The target is MntR, a bacterial transcriptional regulator, and the design is a 70-residue minibinder.

Target sequence: MRLKEIPLSESHEDYLEIILDLEKTHKVARVKDIAERMGVQPAAVTGALKTLGVKRLIHYAPYRFITLTEKGTRIAREITRRHDILKDFLLRVLQVDAQRAEAAACRMEHAMDAQTIDKLLKFIKFIDNCPRTGSDWVQAFLNYCATDTKNPADCLSCLETCRHQYDGRDRTG

Starting binder: QTEQQRQLKELMKQVDEEFEYAERRFGGKDIDDFSDEEREDLEKLNEKSEEAFEEFWEENEDYVFDDDDQ

This is the structural model for those sequences.
Amino acid sequence: MRLKEIPLSESHEDYLEIILDLEKTHKVARVKDIAERMGVQPAAVTGALKTLGVKRLIHYAPYRFITLTEKGTRIAREITRRHDILKDFLLRVLQVDAQRAEAAACRMEHAMDAQTIDKLLKFIKFIDNCPRTGSDWVQAFLNYCATDTKNPADCLSCLETCRHQYDGRDRTG
Amino acid sequence: QTEQQRQLKELMKQVDEEFEYAERRFGGKDIDDFSDEEREDLEKLNEKSEEAFEEFWEENEDYVFDDDDQ
Repeated sequence: MRLKEIPLSESHEDYLEIILDLEKTHKVARVKDIAERMGVQPAAVTGALKTLGVKRLIHYAPYRFITLTEKGTRIAREITRRHDILKDFLLRVLQVDAQRAEAAACRMEHAMDAQTIDKLLKFIKFIDNCPRTGSDWVQAFLNYCATDTKNPADCLSCLETCRHQYDGRDRTG
Repeated sequence: QTEQQRQLKELMKQVDEEFEYAERRFGGKDIDDFSDEEREDLEKLNEKSEEAFEEFWEENEDYVFDDDDQ
């Protein structure tokens, strides 16, 4: 592949993600709407939009709705994908509260590449579907976190309990 | 600064000038209230803008933005 990667700031990636979301809801992406979502002044938005327009990631011109180019859409979709996978991991696997999970996912999505996110997604699927993790792995994890003392005997007891639950489920249905 | 960075700065200045022109020509008027002449003028402005972007990238197809070029 001959295409060069265009380096983007975390802020510009956030802009692309927000513009994509505004397009998906069938709303017009206007500077006012973007500024509200970003929590910034409209002047900051117009500066960022000019740069994104020059990078050919958005269509940005007077009296024209702000829309993503094909290239901008591909980048925005990848950032959105990273966000969603990270949020699911934090919320469902790590049991982080929703507000903290959203905030962390928003920051983490810029630091991770697609290959790392792919591995994370596979890990999530592994713990969801593998019998070796037990049927109540979420509860087991919460119990582990609530205990400051990590005793190997407790781990062995946990493994034996998981084995009985799995075997019982298979036999009793 | 490199010649590519100088040309980029000129392009960004032209974008600012296009917005300034639109404010003078249309006065912030709602696009729904534009006459046919005003709509045609807006289309010509947008075409000029796209031509400038295409010219920049034709001459600078290998340009890579620095992380600090935000």

The site centres on a target helix bearing K50, T51, G53, V54 and K55, and on the loop residues R56 and Y60 to R64 that follow. The binder meets it with two helices and nearby loops. All structures and binding outcomes here are computed predictions, not laboratory measurements. Each variant is compared with its parent, the best design so far.

Does K29W, in the loop between the binder's helices, cost us anything in binding?

Result: Yes, predicted binding falls. K29 makes a backbone hydrogen bond with target Y63. Tryptophan keeps the same backbone atoms, so its bulk may disturb the loop, but the variant's placement is too uncertain to tell.

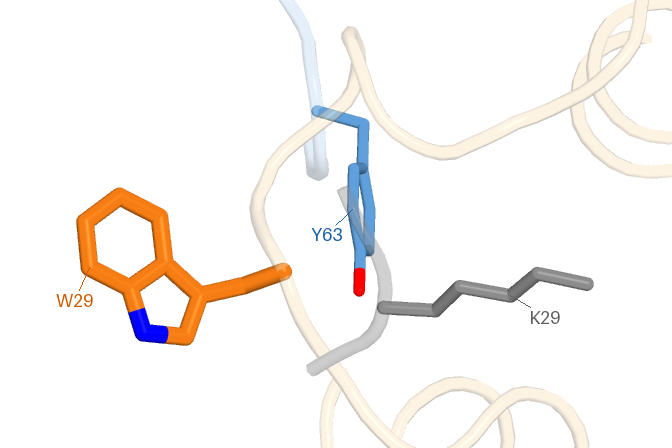
K29W near target Y63, overlaid on the parent's pose, with the old side chain gray, the new one orange and target residues blue. Throughout, dashed lines are the polar contacts of just the one model drawn; the text goes by what most predictions agree on, which may be fewer bonds.

Does V15I, in the binder's first helix, enhance binding?

Result: Yes, it enhances predicted binding and is carried forward. Both side chains rest against target K50. Lysine has a long, greasy stem below its charged tip, and isoleucine's extra carbon may cover it better.

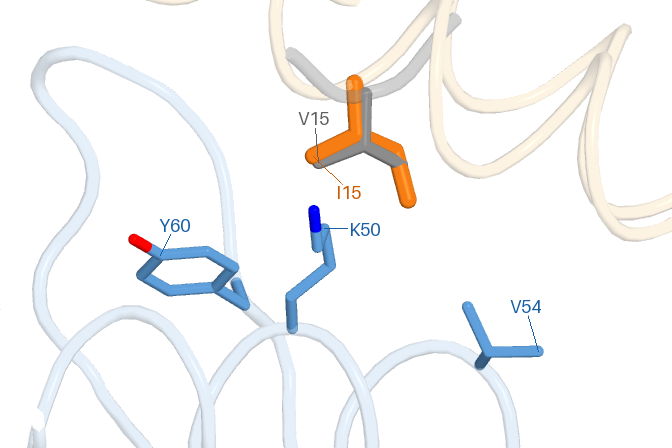
V15I with target K50, V54 and Y60.

Does the F19M variant, altered one turn further along, bind more tightly than its parent?

Result: No, predicted binding is much weaker. F19 lies against target Y60, A61 and P62, while the methionine variant finds no reliable position. A flexible chain probably cannot replace the broad, rigid face of the ring.

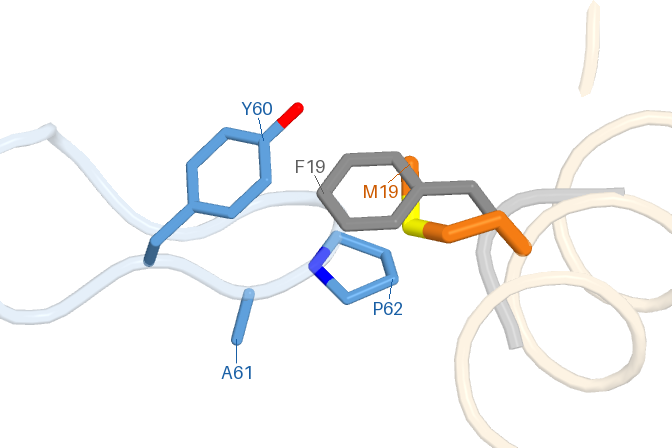
F19M overlaid on the parent's pose, with target Y60, A61 and P62.

How does W57Y, in the binder's second helix, compare with the parent?

Result: It probably underperforms. W57 hydrogen-bonds to the backbone of target V54 and leans on R56. The variant's pose is uncertain, but tyrosine has a smaller ring and holds its donor elsewhere, so it may be unable to do both jobs.

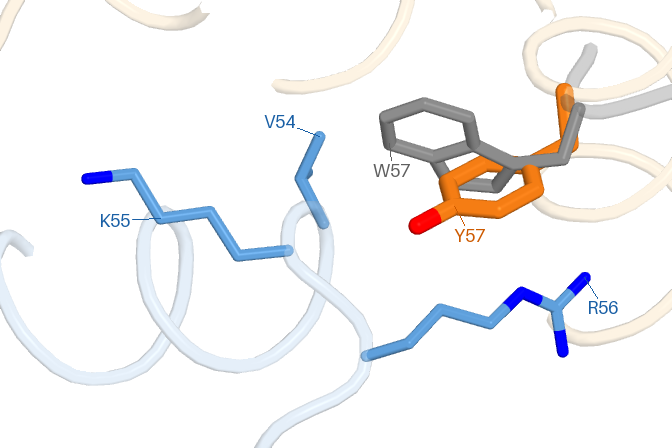
W57Y with target V54, K55 and R56.

Is binding stronger or weaker with F65Y, in the binder's tail?

Result: Weaker, as modelled. F65 sits against target V54 and K55. The added hydroxyl may be unwelcome on these hydrocarbon surfaces, though there is no dependable model of the complex to confirm it.

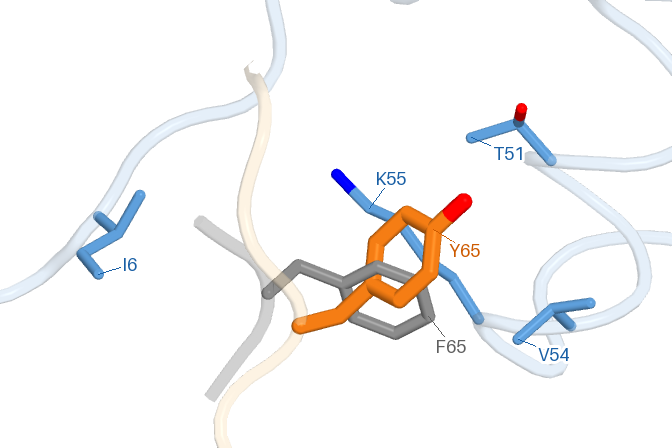
F65Y with target I6, T51, V54 and K55.

How would you rate A22W, in the first helix?

Result: Very harmful, most likely. The small A22 nestles against target P62 and Y63. With tryptophan the binder cannot be placed with confidence, which suggests there is too little room for a double ring.

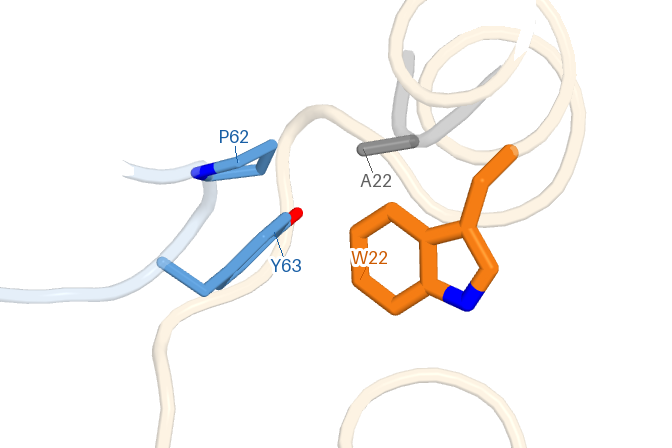
A22W overlaid on the parent's pose, with target P62 and Y63.

Does V64T, in the tail, cost us anything?

Result: No, predicted binding holds, and the parent stays. V64 touches target P7 in the starting design but has no consistent partner in this parent. Neither does threonine, so the added polarity probably has little to disturb.

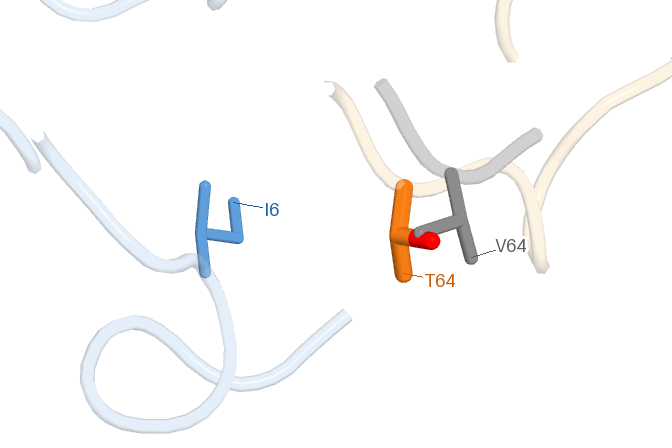
V64T with target I6.

Does D16R, in the first helix, enhance binding?

Result: No, it sharply reduces predicted binding. D16 forms a salt bridge with target K50, and the arginine variant has no trustworthy pose. Putting a long, positive side chain beside a positive lysine is the likely problem.

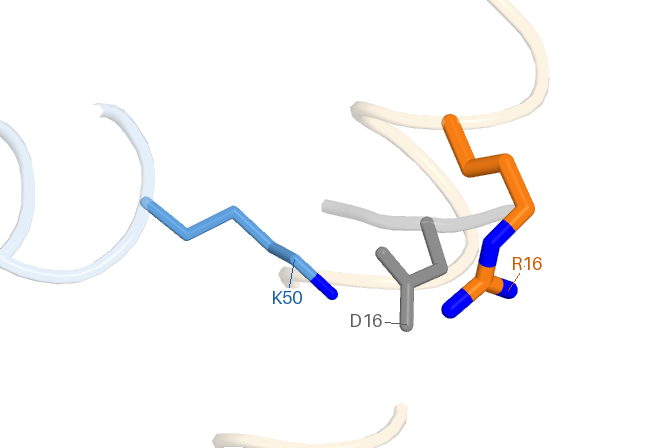
D16R with target K50.

Does the I15A variant bind more tightly than its parent?

Result: No, it is predicted to bind far more weakly. I15 covers part of target K50, whereas with alanine the model settles on no clear arrangement. A lone methyl group probably leaves unfilled the space that valine and isoleucine occupy.

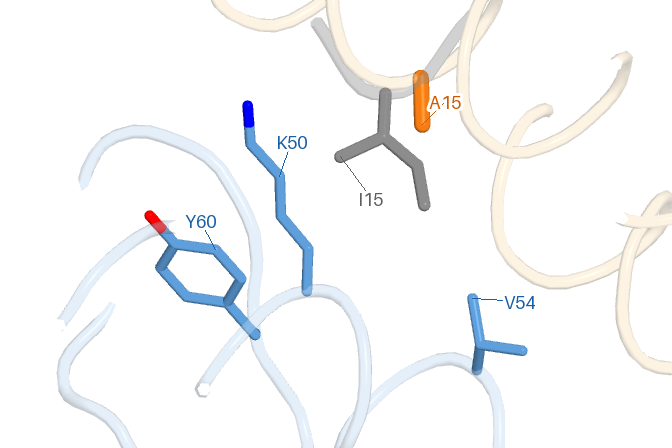
I15A with target K50, V54 and Y60.

How does L45F, in the second helix, compare with the parent?

Result: It probably underperforms by a wide margin. L45 only grazes target P62, and the variant's placement is unresolved. So light a contact does not explain the loss, though the ring may crowd its neighbours.

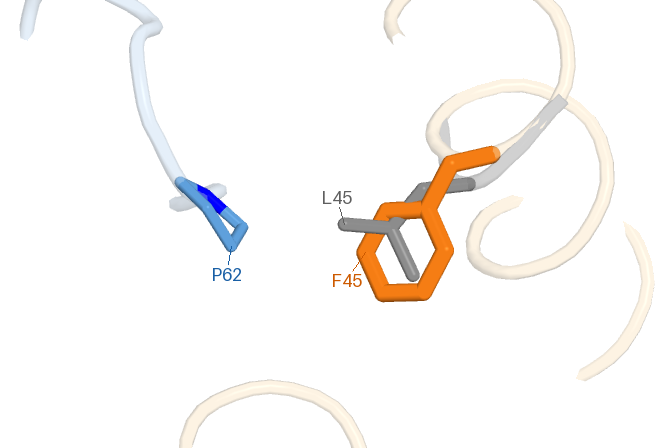
L45F overlaid on the parent's pose, with target P62.

Is binding stronger or weaker with F53I, also in the second helix?

Result: Much stronger, by prediction, and the change joins V15I in the parent. F53 lies on target G53 and V54, while isoleucine meets V54 and R56. Elsewhere, binder F19 gains contact with target K50. Around target Y63, binder F26 gains a backbone hydrogen bond, K29 loses one and A22 loses contact. The smaller, branched side chain may let the whole binder settle into a better fit.

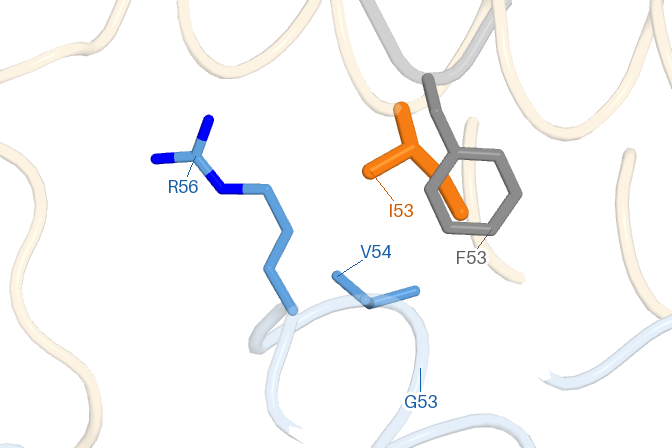
F53I with target G53, V54 and R56.

How would you rate Q14E, in the first helix?

Result: Neutral, most likely, and it is not kept. Neither side chain holds on to the target, so the new charge has no evident partner. Binder A22 regains target Y63 and F19 slips off target K50, with no clear net effect.

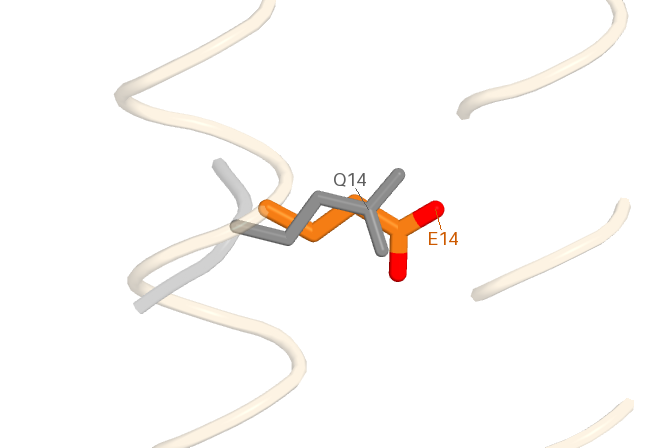
Q14E, with no target residue near enough to be drawn.

Does D16N cost us anything?

Result: No, predicted binding holds, and the parent retains D16. The salt bridge with target K50 becomes a hydrogen bond. Taken with D16R, this suggests that the lysine needs a compatible polar partner, but not necessarily a negative one.

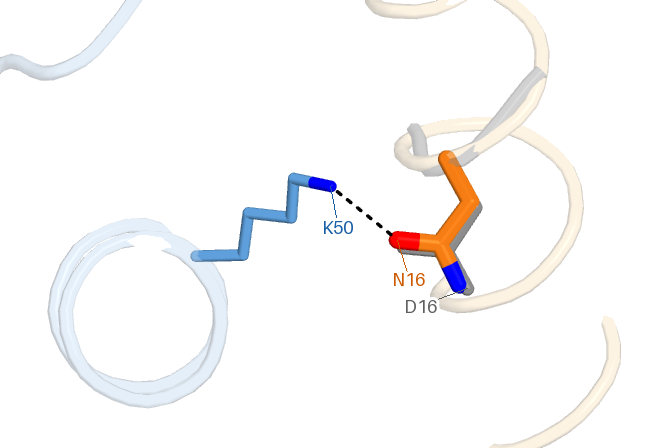
D16N with target K50.

Does L8H, early in the first helix, enhance binding?

Result: No, predicted binding is about the same, and L8 stays. Leucine and histidine both just brush target V54, so the chemistry at this edge probably matters little.

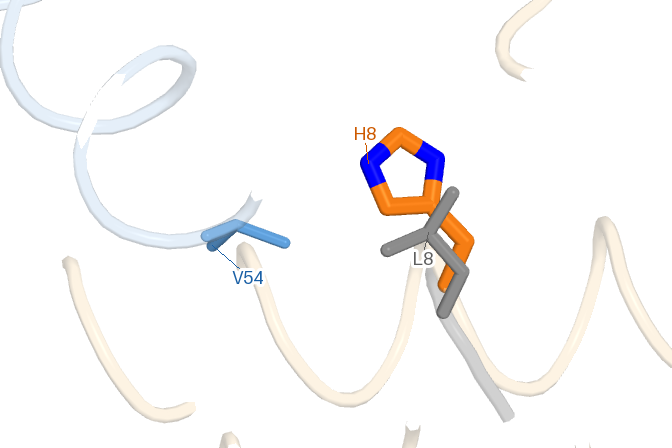
L8H with target V54.

Does the D62E variant, altered in the tail, bind more tightly than its parent?

Result: No, predicted binding is essentially unchanged, and the change is dropped. D62 has no lasting target contact, while the longer glutamate just reaches target K4. Binder E43 gains a salt bridge with target R64, and binder D69 a hydrogen bond with target S9. Such polar contacts may add little where water competes for them.

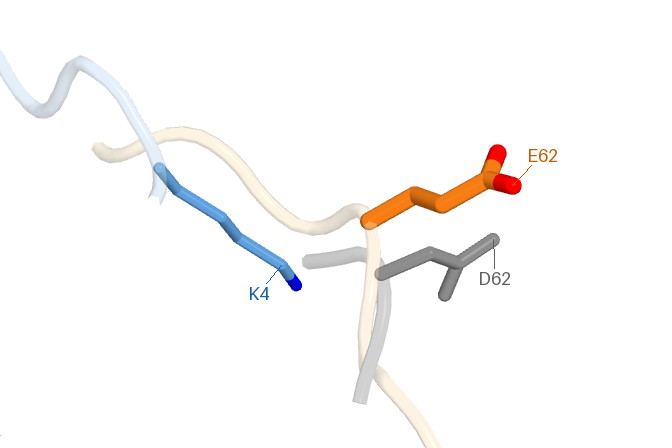
D62E with target K4.

How does I15W compare with the parent?

Result: It probably underperforms. Isoleucine touches only target K50, whereas tryptophan spreads across K50, G53, V54 and Y60. Binder L8, M12 and A22 also gain contacts, with target V54, T51 and Y63 respectively. However, binder F19 loses K50 and I53 loses R56. The large ring may nudge its neighbours out of place, so touching more of the target need not mean fitting it better.

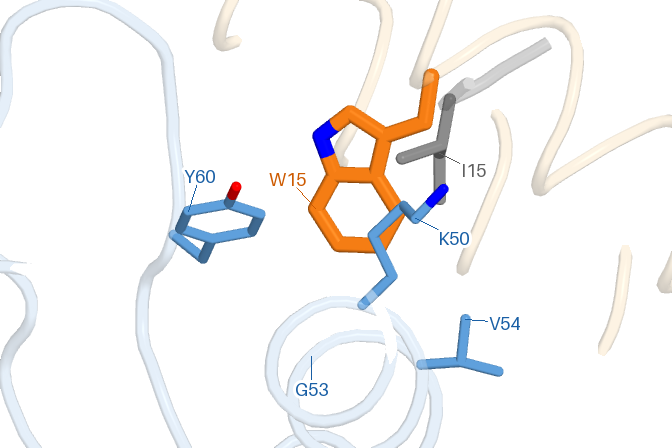
I15W with target K50, G53, V54 and Y60.

Is binding stronger or weaker with S49H, in the second helix?

Result: Stronger, as modelled, and the change is carried forward. Serine makes no stable contact, but histidine hydrogen-bonds to the backbone of target Y60 and rests on A61. Its longer reach and polar ring appear to suit this loop. Binder K29 recovers its backbone bond with target Y63, and L45 settles onto target P62. The gain comes even though target R56 loses its contact with binder I53 and its salt bridge with binder E54.

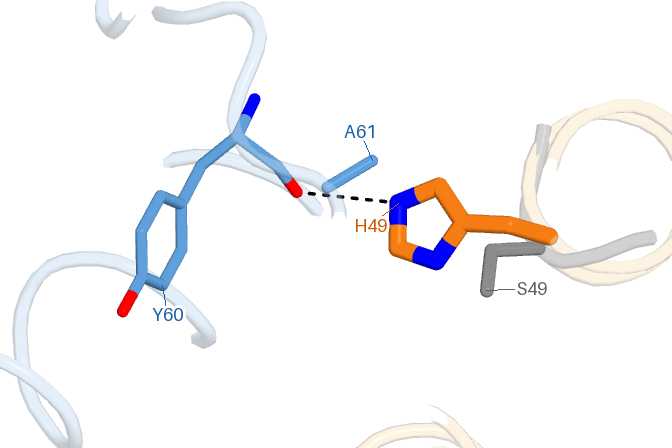
S49H with target Y60 and A61.

How would you rate L45F now that the parent carries I53 and H49?

Result: Harmful, most likely, so L45 stays. Both leucine and phenylalanine lie against target P62. Binder I53 regains target R56, but K29 loses its backbone bond with target Y63. The penalty is milder than before, yet two losses suggest that the ring fits this space less well than leucine.

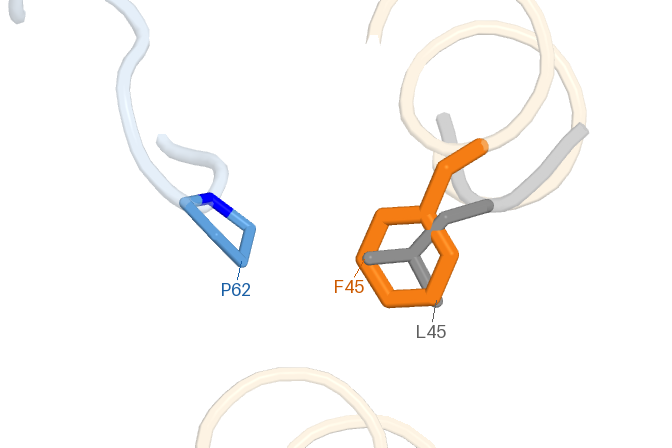
L45F with target P62.

The best design combines V15I, S49H and F53I. It is predicted to bind far better than the start, and its interface is modelled with confidence.

Final binder: QTEQQRQLKELMKQIDEEFEYAERRFGGKDIDDFSDEEREDLEKLNEKHEEAIEEFWEENEDYVFDDDDQ

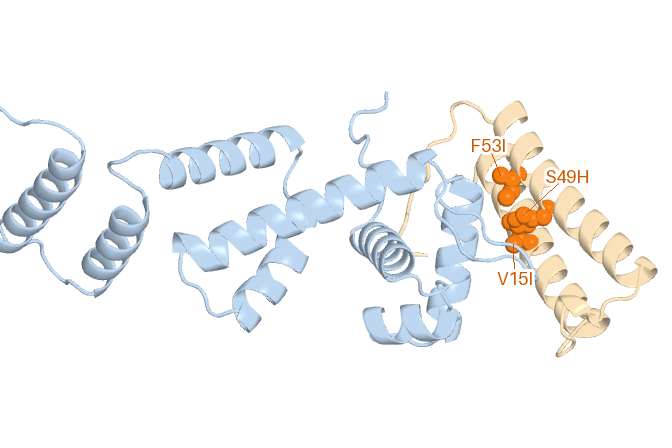
The final complex, with the target pale blue, the binder pale orange and the side chains that differ from the start as orange spheres.

Along the target's helix, the predictions favor medium-sized, branched hydrophobic side chains: binder I15 against K50 and I53 against V54. At position 15, alanine seems too small and tryptophan too large. The tip of target K50 suits aspartate or asparagine at binder position 16, but not arginine. Binder W57, beside target V54 and R56, and F65, beside K55, both fare better than tyrosine.

On the target's loop from Y60 to Y63, the predictions favor the ring of binder F19, a small residue at 22, leucine at 45 and a histidine at 49 that reaches the backbone. Binder F26, F34 and L42 surround target Y63, and binder D68 meets target L8, S9 and K55, though none of these four is varied here. Avoid methionine at 19, tryptophan at 22 or 29, and phenylalanine at 45. The changes tried at binder positions 8, 14, 62 and 64 make little predicted difference, so the closely fitted centre of the interface deserves attention first.